# Nanobody variants against 30S ribosomal protein S8

Target, 30S ribosomal protein S8 from Microbotryomycetes: MARHRWVPLAPTTQHMSLLSLLLSHGFISSVSYGSTNTSAASPPDPSSYAAARVSDKRVWAELKYRHDRPVLNKMRLVSSPSRRIFMDKDEIRRFVRGSRVKFVPGLGLGEVALVKSNEGWVDGREAVRRGLGGEVIARVG

Starting nanobody, numbered sequentially: QLQLVESGGGLVQAGGSMRLSCAASRNYVFHEGGWHRQAPGKQRELVAKIVEFNQQWADSVKGRFTISRDNTKNTVYLQMNSLKVEDTAVYYCAAKTFVNQNGYWGQGTQVTVSS

Computed backbone of the complex, before any changes:
Amino acid sequence: MARHRWVPLAPTTQHMSLLSLLLSHGFISSVSYGSTNTSAASPPDPSSYAAARVSDKRVWAELKYRHDRPVLNKMRLVSSPSRRIFMDKDEIRRFVRGSRVKFVPGLGLGEVALVKSNEGWVDGREAVRRGLGGEVIARVG
Amino acid sequence: QLQLVESGGGLVQAGGSMRLSCAASRNYVFHEGGWHRQAPGKQRELVAKIVEFNQQWADSVKGRFTISRDNTKNTVYLQMNSLKVEDTAVYYCAAKTFVNQNGYWGQGTQVTVSS
Repeated sequence: MARHRWVPLAPTTQHMSLLSLLLSHGFISSVSYGSTNTSAASPPDPSSYAAARVSDKRVWAELKYRHDRPVLNKMRLVSSPSRRIFMDKDEIRRFVRGSRVKFVPGLGLGEVALVKSNEGWVDGREAVRRGLGGEVIARVG
Repeated sequence: QLQLVESGGGLVQAGGSMRLSCAASRNYVFHEGGWHRQAPGKQRELVAKIVEFNQQWADSVKGRFTISRDNTKNTVYLQMNSLKVEDTAVYYCAAKTFVNQNGYWGQGTQVTVSS
């Protein structure tokens, strides 16, 4: 039995970037515009976005489940509000290849890192390919 | 993999109208998208695009073409009115998410305007 659960976020560029990465890697099922006129148990109402007040505008993520557990439960923050973890291009490369960097355990073979770079949000392997550093936001795997 | 698929092209007489649709193979977080066209022997040129909710047009199509997006279907439309023979081209859909800087392109759909 499939269970659908929607999580609302303010439609900031950072939130849109995070959701775009999660969606592209299959960690969430969908993303939809909406507002505060619906709840987490109901599909969002995209037609309400344009007319909603700014404070009521939302972007909604549909969680994905496997074996009755949310796929996103395997996401762990690397950066926190009190301690942000920044890695340069060489540090990101070592981290993605499985080395411990700045007290963060190296990325596992099945994990994906979410990195906020000055050229936009990328996964860790894309950061390596493009020679980018940035803030390591989370790991999913 | 996200794929964009154009539909709605074909043959139309000058002065007529046609609507192109650009559908995505799966849901994505739209940031920017629109339509380009390429006539034989010419460079591909922007026709119209949407950046989030703001629209832009090439001067040659202002007042004749309208671009819109259906947020529920994440589909981009190009309504072409008062078509001219000069509008004959392959029309390509393009879109960018908040994270893919190169973007995605469709395969193209032929629009032929006969006099």

The structures and binding effects described here, however plausible, were computed rather than measured.

## Trial 1. Position 100

Leucine in place of Asn100, in the binder's CDR3, was predicted to boost binding. Asparagine had made no steady contact, whereas leucine packed against target Glu119, Gly120, Val122 and Arg130 and formed a backbone-to-backbone hydrogen bond with Trp121. These gains apparently outweighed binder Val99's lost contacts with target Ser17 and Trp121. The variant became the running best.

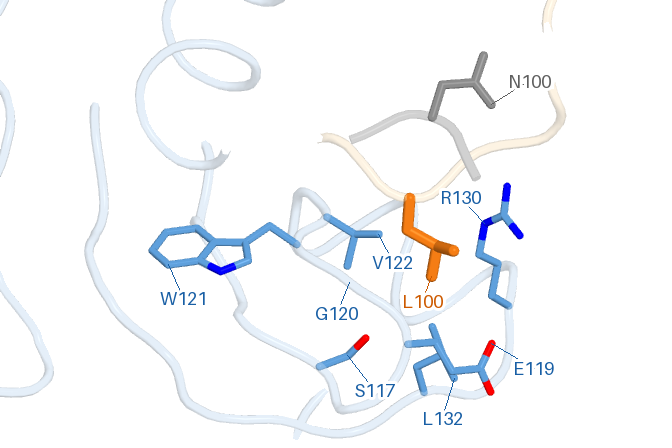
Leucine (orange) in place of Asn100 (gray, overlaid on the new pose), with target residues in blue, including Glu119, Trp121, Val122 and Arg130. Here and below, any dashes link polar atoms that lie close in one sampled model; the text goes by what most predictions agree on, which may be fewer bonds.

## Trial 2. Position 98

Tyrosine in place of Phe98, in CDR3, was predicted to be deleterious. Phenylalanine had rested against target Thr13, Met16 and Ser17, with a backbone hydrogen bond to Ser17. The variant could not be placed reliably, leaving the added hydroxyl's effect unexplained.

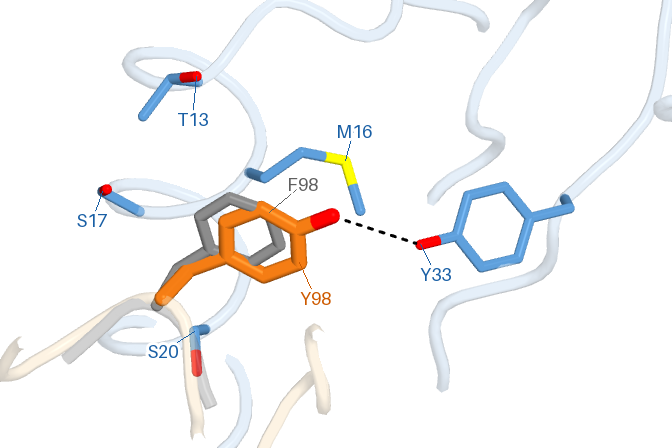
Tyrosine in place of Phe98, near target Thr13, Met16 and Ser17.

## Trial 3. Position 98

With isoleucine in place of Phe98, the nanobody was expected to be a much weaker binder. No dependable pose emerged. A branched aliphatic side chain may be a poor substitute for a flat ring against the target helix bearing Met16 and Ser17.

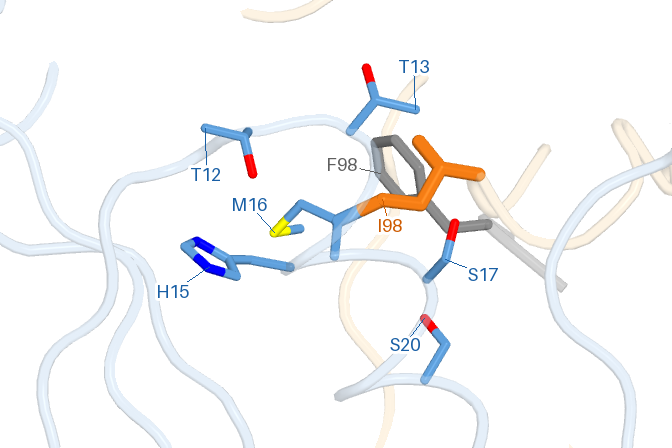
Isoleucine in place of Phe98, near target Thr13, His15, Met16 and Ser17.

## Trial 4. Position 99

Glycine in place of Val99, in CDR3, was predicted to diminish binding. Valine's packing against target Ser20 and Leu21 disappeared. Glycine took over the backbone hydrogen bond to target Trp121 from binder Leu100, which also lost touch with target Arg130. Although binder Phe98 gained a backbone bond to target Ser20, the loop probably sat better with valine's nonpolar bulk.

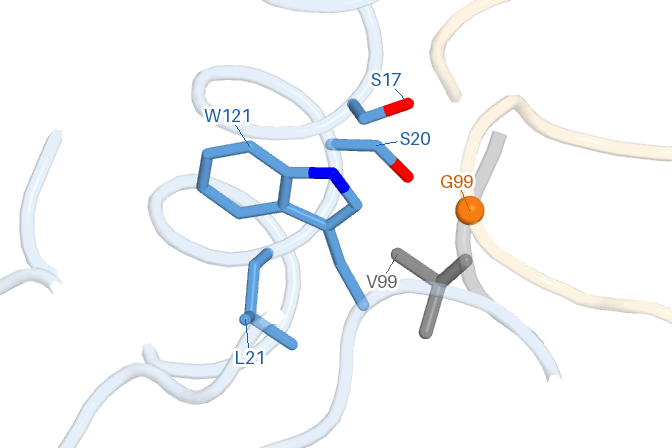
Glycine in place of Val99, near target Ser20, Leu21 and Trp121.

## Trial 5. Positions 100 and 103

For asparagine in place of Leu100 together with leucine in place of Gly103, the predicted effect was strongly negative. The model gave no trustworthy pose. The first swap undid trial 1, which likely explains part of the decline. Binder Gly103, also in CDR3, had made no steady contact, and its swap was not tested alone.

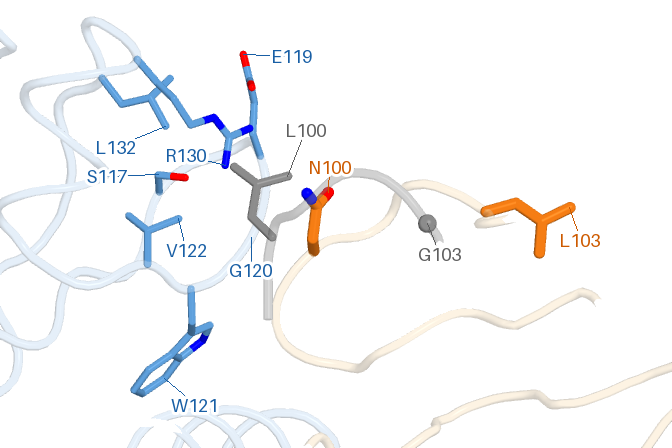
Asparagine in place of Leu100 and leucine in place of Gly103, with target Glu119, Trp121 and Arg130.

## Trial 6. Position 98

Arginine in place of Phe98 was predicted to diminish binding sharply. The variant's position on the target was uncertain, but a flexible, charged side chain plausibly suits the surface around target Met16 less well than an aromatic ring. The trial 1 design remained the running best.

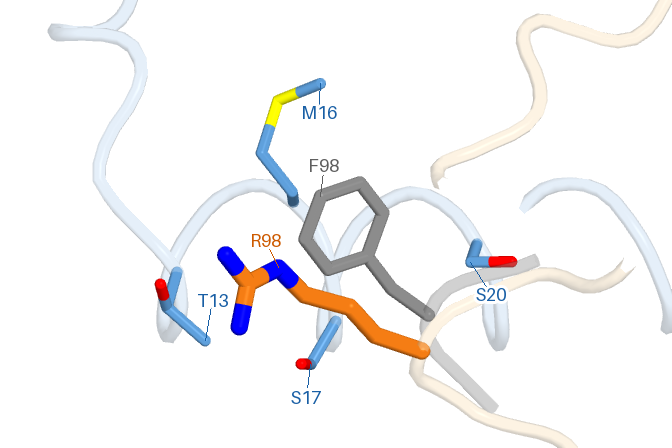
Arginine in place of Phe98, overlaid on the earlier pose beside target Thr13, Met16 and Ser17.

## Trial 7. Positions 30 and 98

Leucine in place of Phe30, in CDR1, combined with tyrosine in place of Phe98, was predicted to be beneficial. Residue 30 only grazed target Tyr33 before and after. Tyr98 kept the contacts with target Met16 and Ser17 but not Thr13. Elsewhere, binder Asn27 traded a hydrogen bond to target Val31 for a backbone bond with Ser24, framework Asn71 met target Tyr33, and binder Val29 left target Met16.

Since Tyr98 alone had been unfavorable, Leu30 made the difference in this background, perhaps by shifting how CDR1 sat, although its own contacts offer no explanation. Both swaps were carried into the running best.

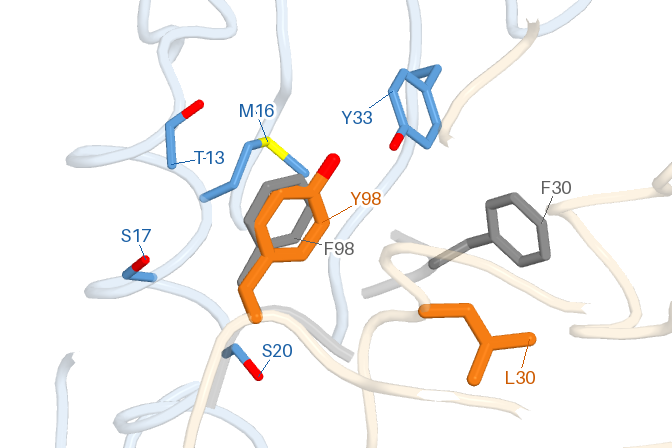
Leucine in place of Phe30 and tyrosine in place of Phe98, with target Met16, Ser17 and Tyr33.

## Trial 8. Position 53

Tyrosine in place of Phe53, in CDR2, had a negative predicted effect. Phenylalanine had contacted both Tyr33 and Tyr49 of the target, while tyrosine kept only Tyr49. The polar hydroxyl may have prevented the ring from settling against both.

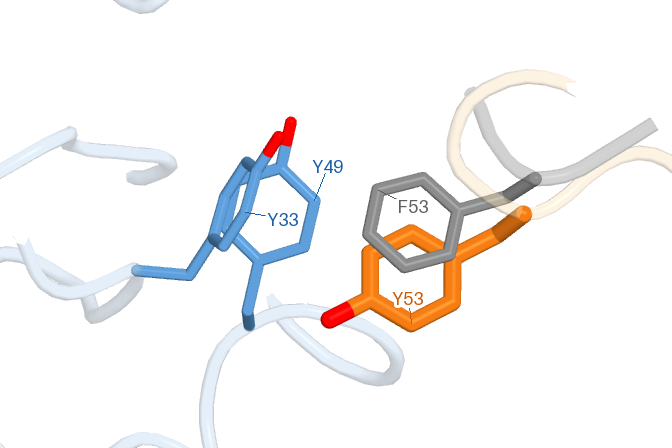
Tyrosine in place of Phe53, beside target Tyr33 and Tyr49.

## Trial 9. Position 53

Valine in place of Phe53 was expected to give a far weaker binder. It too retained target Tyr49 and lost Tyr33. The larger penalty may reflect valine's small size, which offers these aromatic neighbors much less surface than a ring.

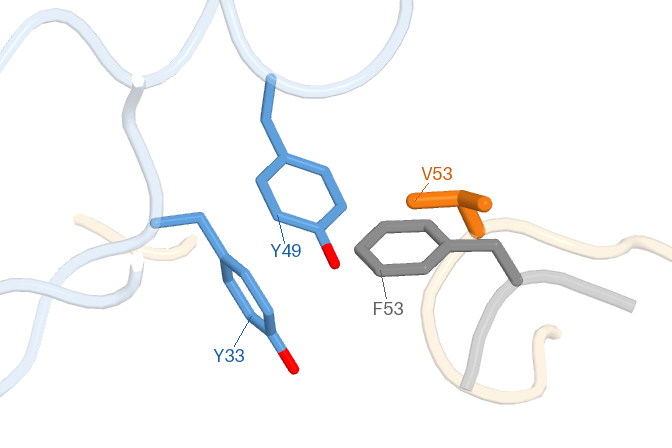
Valine in place of Phe53, beside target Tyr33 and Tyr49.

## Trial 10. Positions 97 and 98

Tyrosine in place of Thr97 and arginine in place of Tyr98 were together predicted to be highly deleterious. Thr97 had only brushed target Ser20, while Tyr98 had engaged Met16 and Ser17. No reliable complex was obtained. The result echoed arginine's showing in trial 6, but the two CDR3 swaps could not be separated.

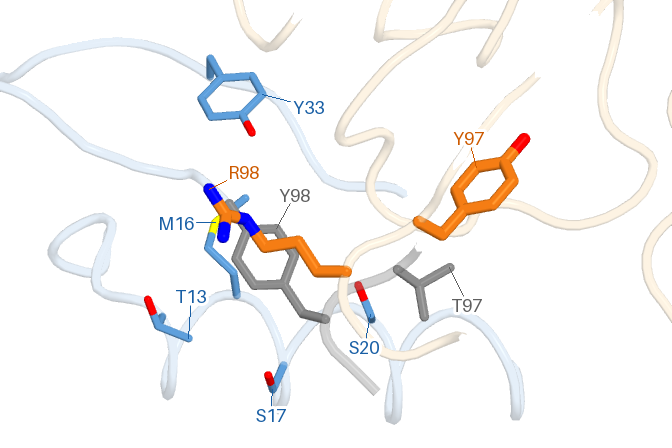
Tyrosine in place of Thr97 and arginine in place of Tyr98, near target Met16, Ser17 and Ser20.

## Trial 11. Position 100

Proline in place of Leu100 was predicted to diminish binding. Packing against target Glu119, Val122 and Arg130 gave way to glancing contact with Trp121 and Glu126. The backbone bond to Trp121 vanished, consistent with proline's lack of an amide hydrogen. Binder Val99 picked up contacts with target Ser20 and Val122, but binder Tyr98 lost its bond to target Ser17.

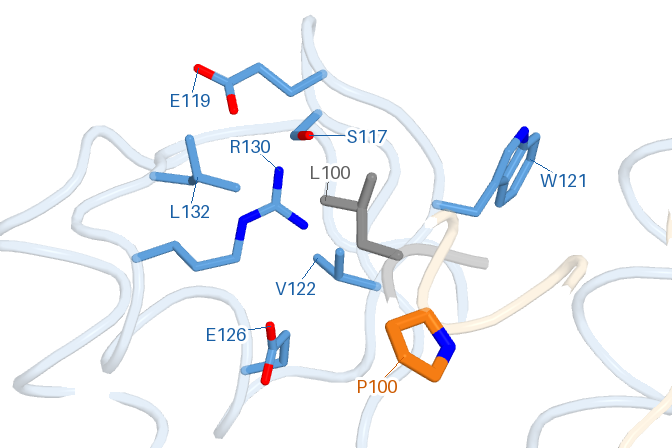
Proline in place of Leu100, near target Trp121, Val122, Glu126 and Arg130.

## Trial 12. Position 100

The predicted effect of glycine in place of Leu100 was negative. The backbone hydrogen bond with target Trp121 survived, but the packing was gone, suggesting that leucine's side chain mattered in its own right.

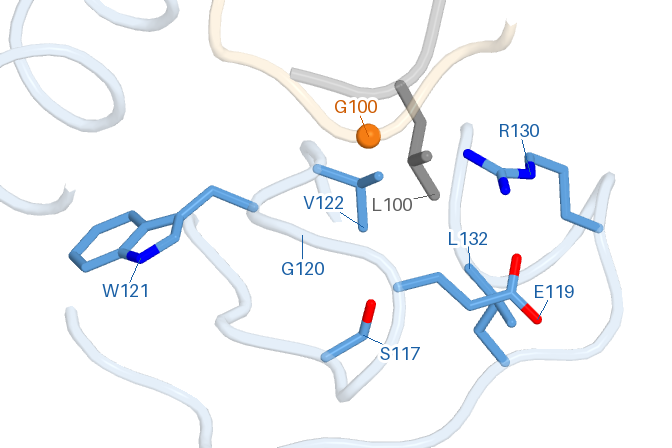
Glycine in place of Leu100, near target Glu119, Trp121, Val122 and Arg130.

## Trial 13. Positions 53 and 98

With tyrosine in place of Phe53 and valine in place of Tyr98, the nanobody was expected to be a much weaker binder. Its pose was too uncertain to interpret. Tyr53 alone had cost less in trial 8, so removing the ring at position 98 probably added to the penalty.

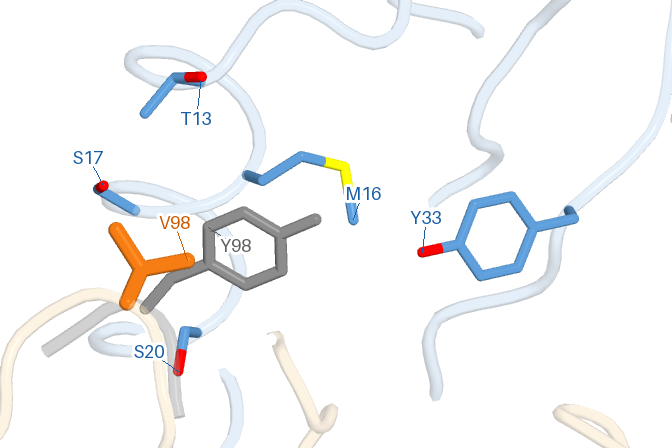
Valine in place of Tyr98, overlaid on the earlier pose beside target Met16, Ser17 and Tyr33.

## Trial 14. Position 28

Methionine in place of Tyr28, in CDR1, was predicted to be strongly deleterious. Tyrosine had lain against target Ser24, whereas methionine scarcely reached Leu23. Binder Asn27 also lost its backbone bond with target Ser24, so the ring may have held this stretch against the helix.

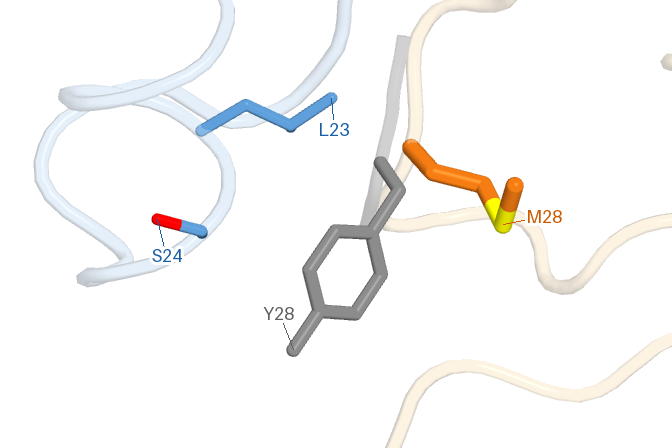
Methionine in place of Tyr28, beside target Leu23 and Ser24.

## Trial 15. Position 29

Tryptophan in place of Val29, in CDR1, was predicted to boost binding. Valine had touched target Ser20 and Val31. The larger indole spanned helical Met16 and Leu19 and strand residues Val31, Tyr33 and Val59, apparently covering a hydrophobic patch more fully. Binder Leu30 gained a backbone hydrogen bond to target Tyr33, while binder Glu52 and Phe53 gained packing against target Tyr33 and Ala50, respectively. This variant became the running best.

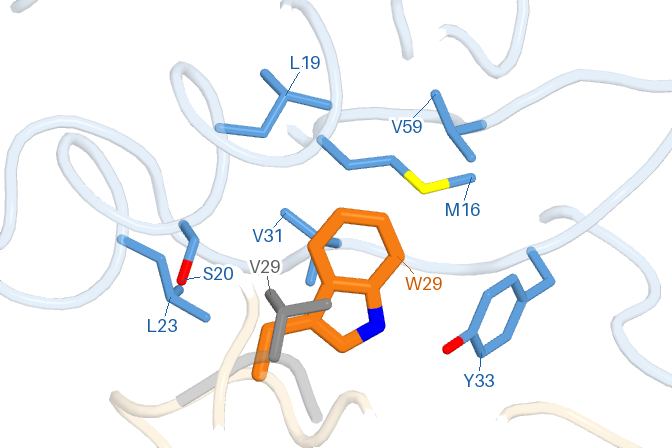
Tryptophan in place of Val29, among target Met16, Leu19, Val31, Tyr33 and Val59.

## Trial 16. Position 52

Aspartate in place of Glu52, in CDR2, was predicted to diminish binding greatly. A hydrogen bond to target Tyr33 replaced glutamate's packing there. Binder Leu30 lost its bond to that tyrosine, and binder Phe53 lost target Ala50. With charge unchanged, the shorter side chain was the likely cause, and the swap was dropped.

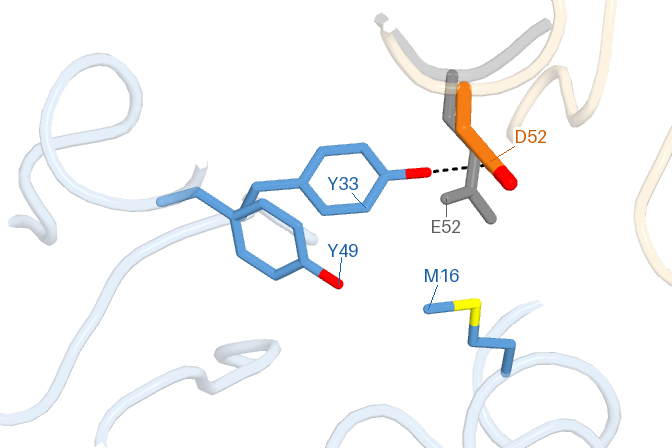
Aspartate in place of Glu52, near target Met16, Tyr33 and Tyr49.

## What the target favors

The best design came from trial 15 and carried Trp29, Leu30, Tyr98 and Leu100. It had a confidently modelled interface and was expected to be a much stronger binder than the start.

Final sequence: QLQLVESGGGLVQAGGSMRLSCAASRNYWLHEGGWHRQAPGKQRELVAKIVEFNQQWADSVKGRFTISRDNTKNTVYLQMNSLKVEDTAVYYCAAKTYVLQNGYWGQGTQVTVSS

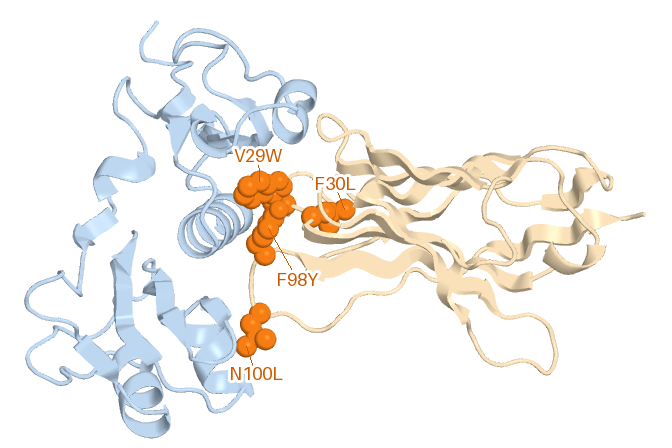
The final complex, with the target pale blue, the binder pale orange and side chains differing from the start as orange spheres.

In CDR1, the predictions favor a large aromatic at 29 for the patch between the target's helix and strands, and tyrosine at 28 beside Asn27's hydrogen bonds to target Ser24. In CDR2, they favor glutamate at 52 against target Tyr33 and phenylalanine at 53 bridging Tyr33 and Tyr49. In CDR3, they favor a ring at 98 against target Met16, with tyrosine succeeding only alongside binder Leu30. Valine suits position 99, and leucine at 100 combines nonpolar packing with a backbone bond to target Trp121.

The predictions argue against methionine at 28, aspartate at 52, tyrosine or valine at 53, branched aliphatic residues or arginine at 98, glycine at 99, and glycine, proline or asparagine at 100.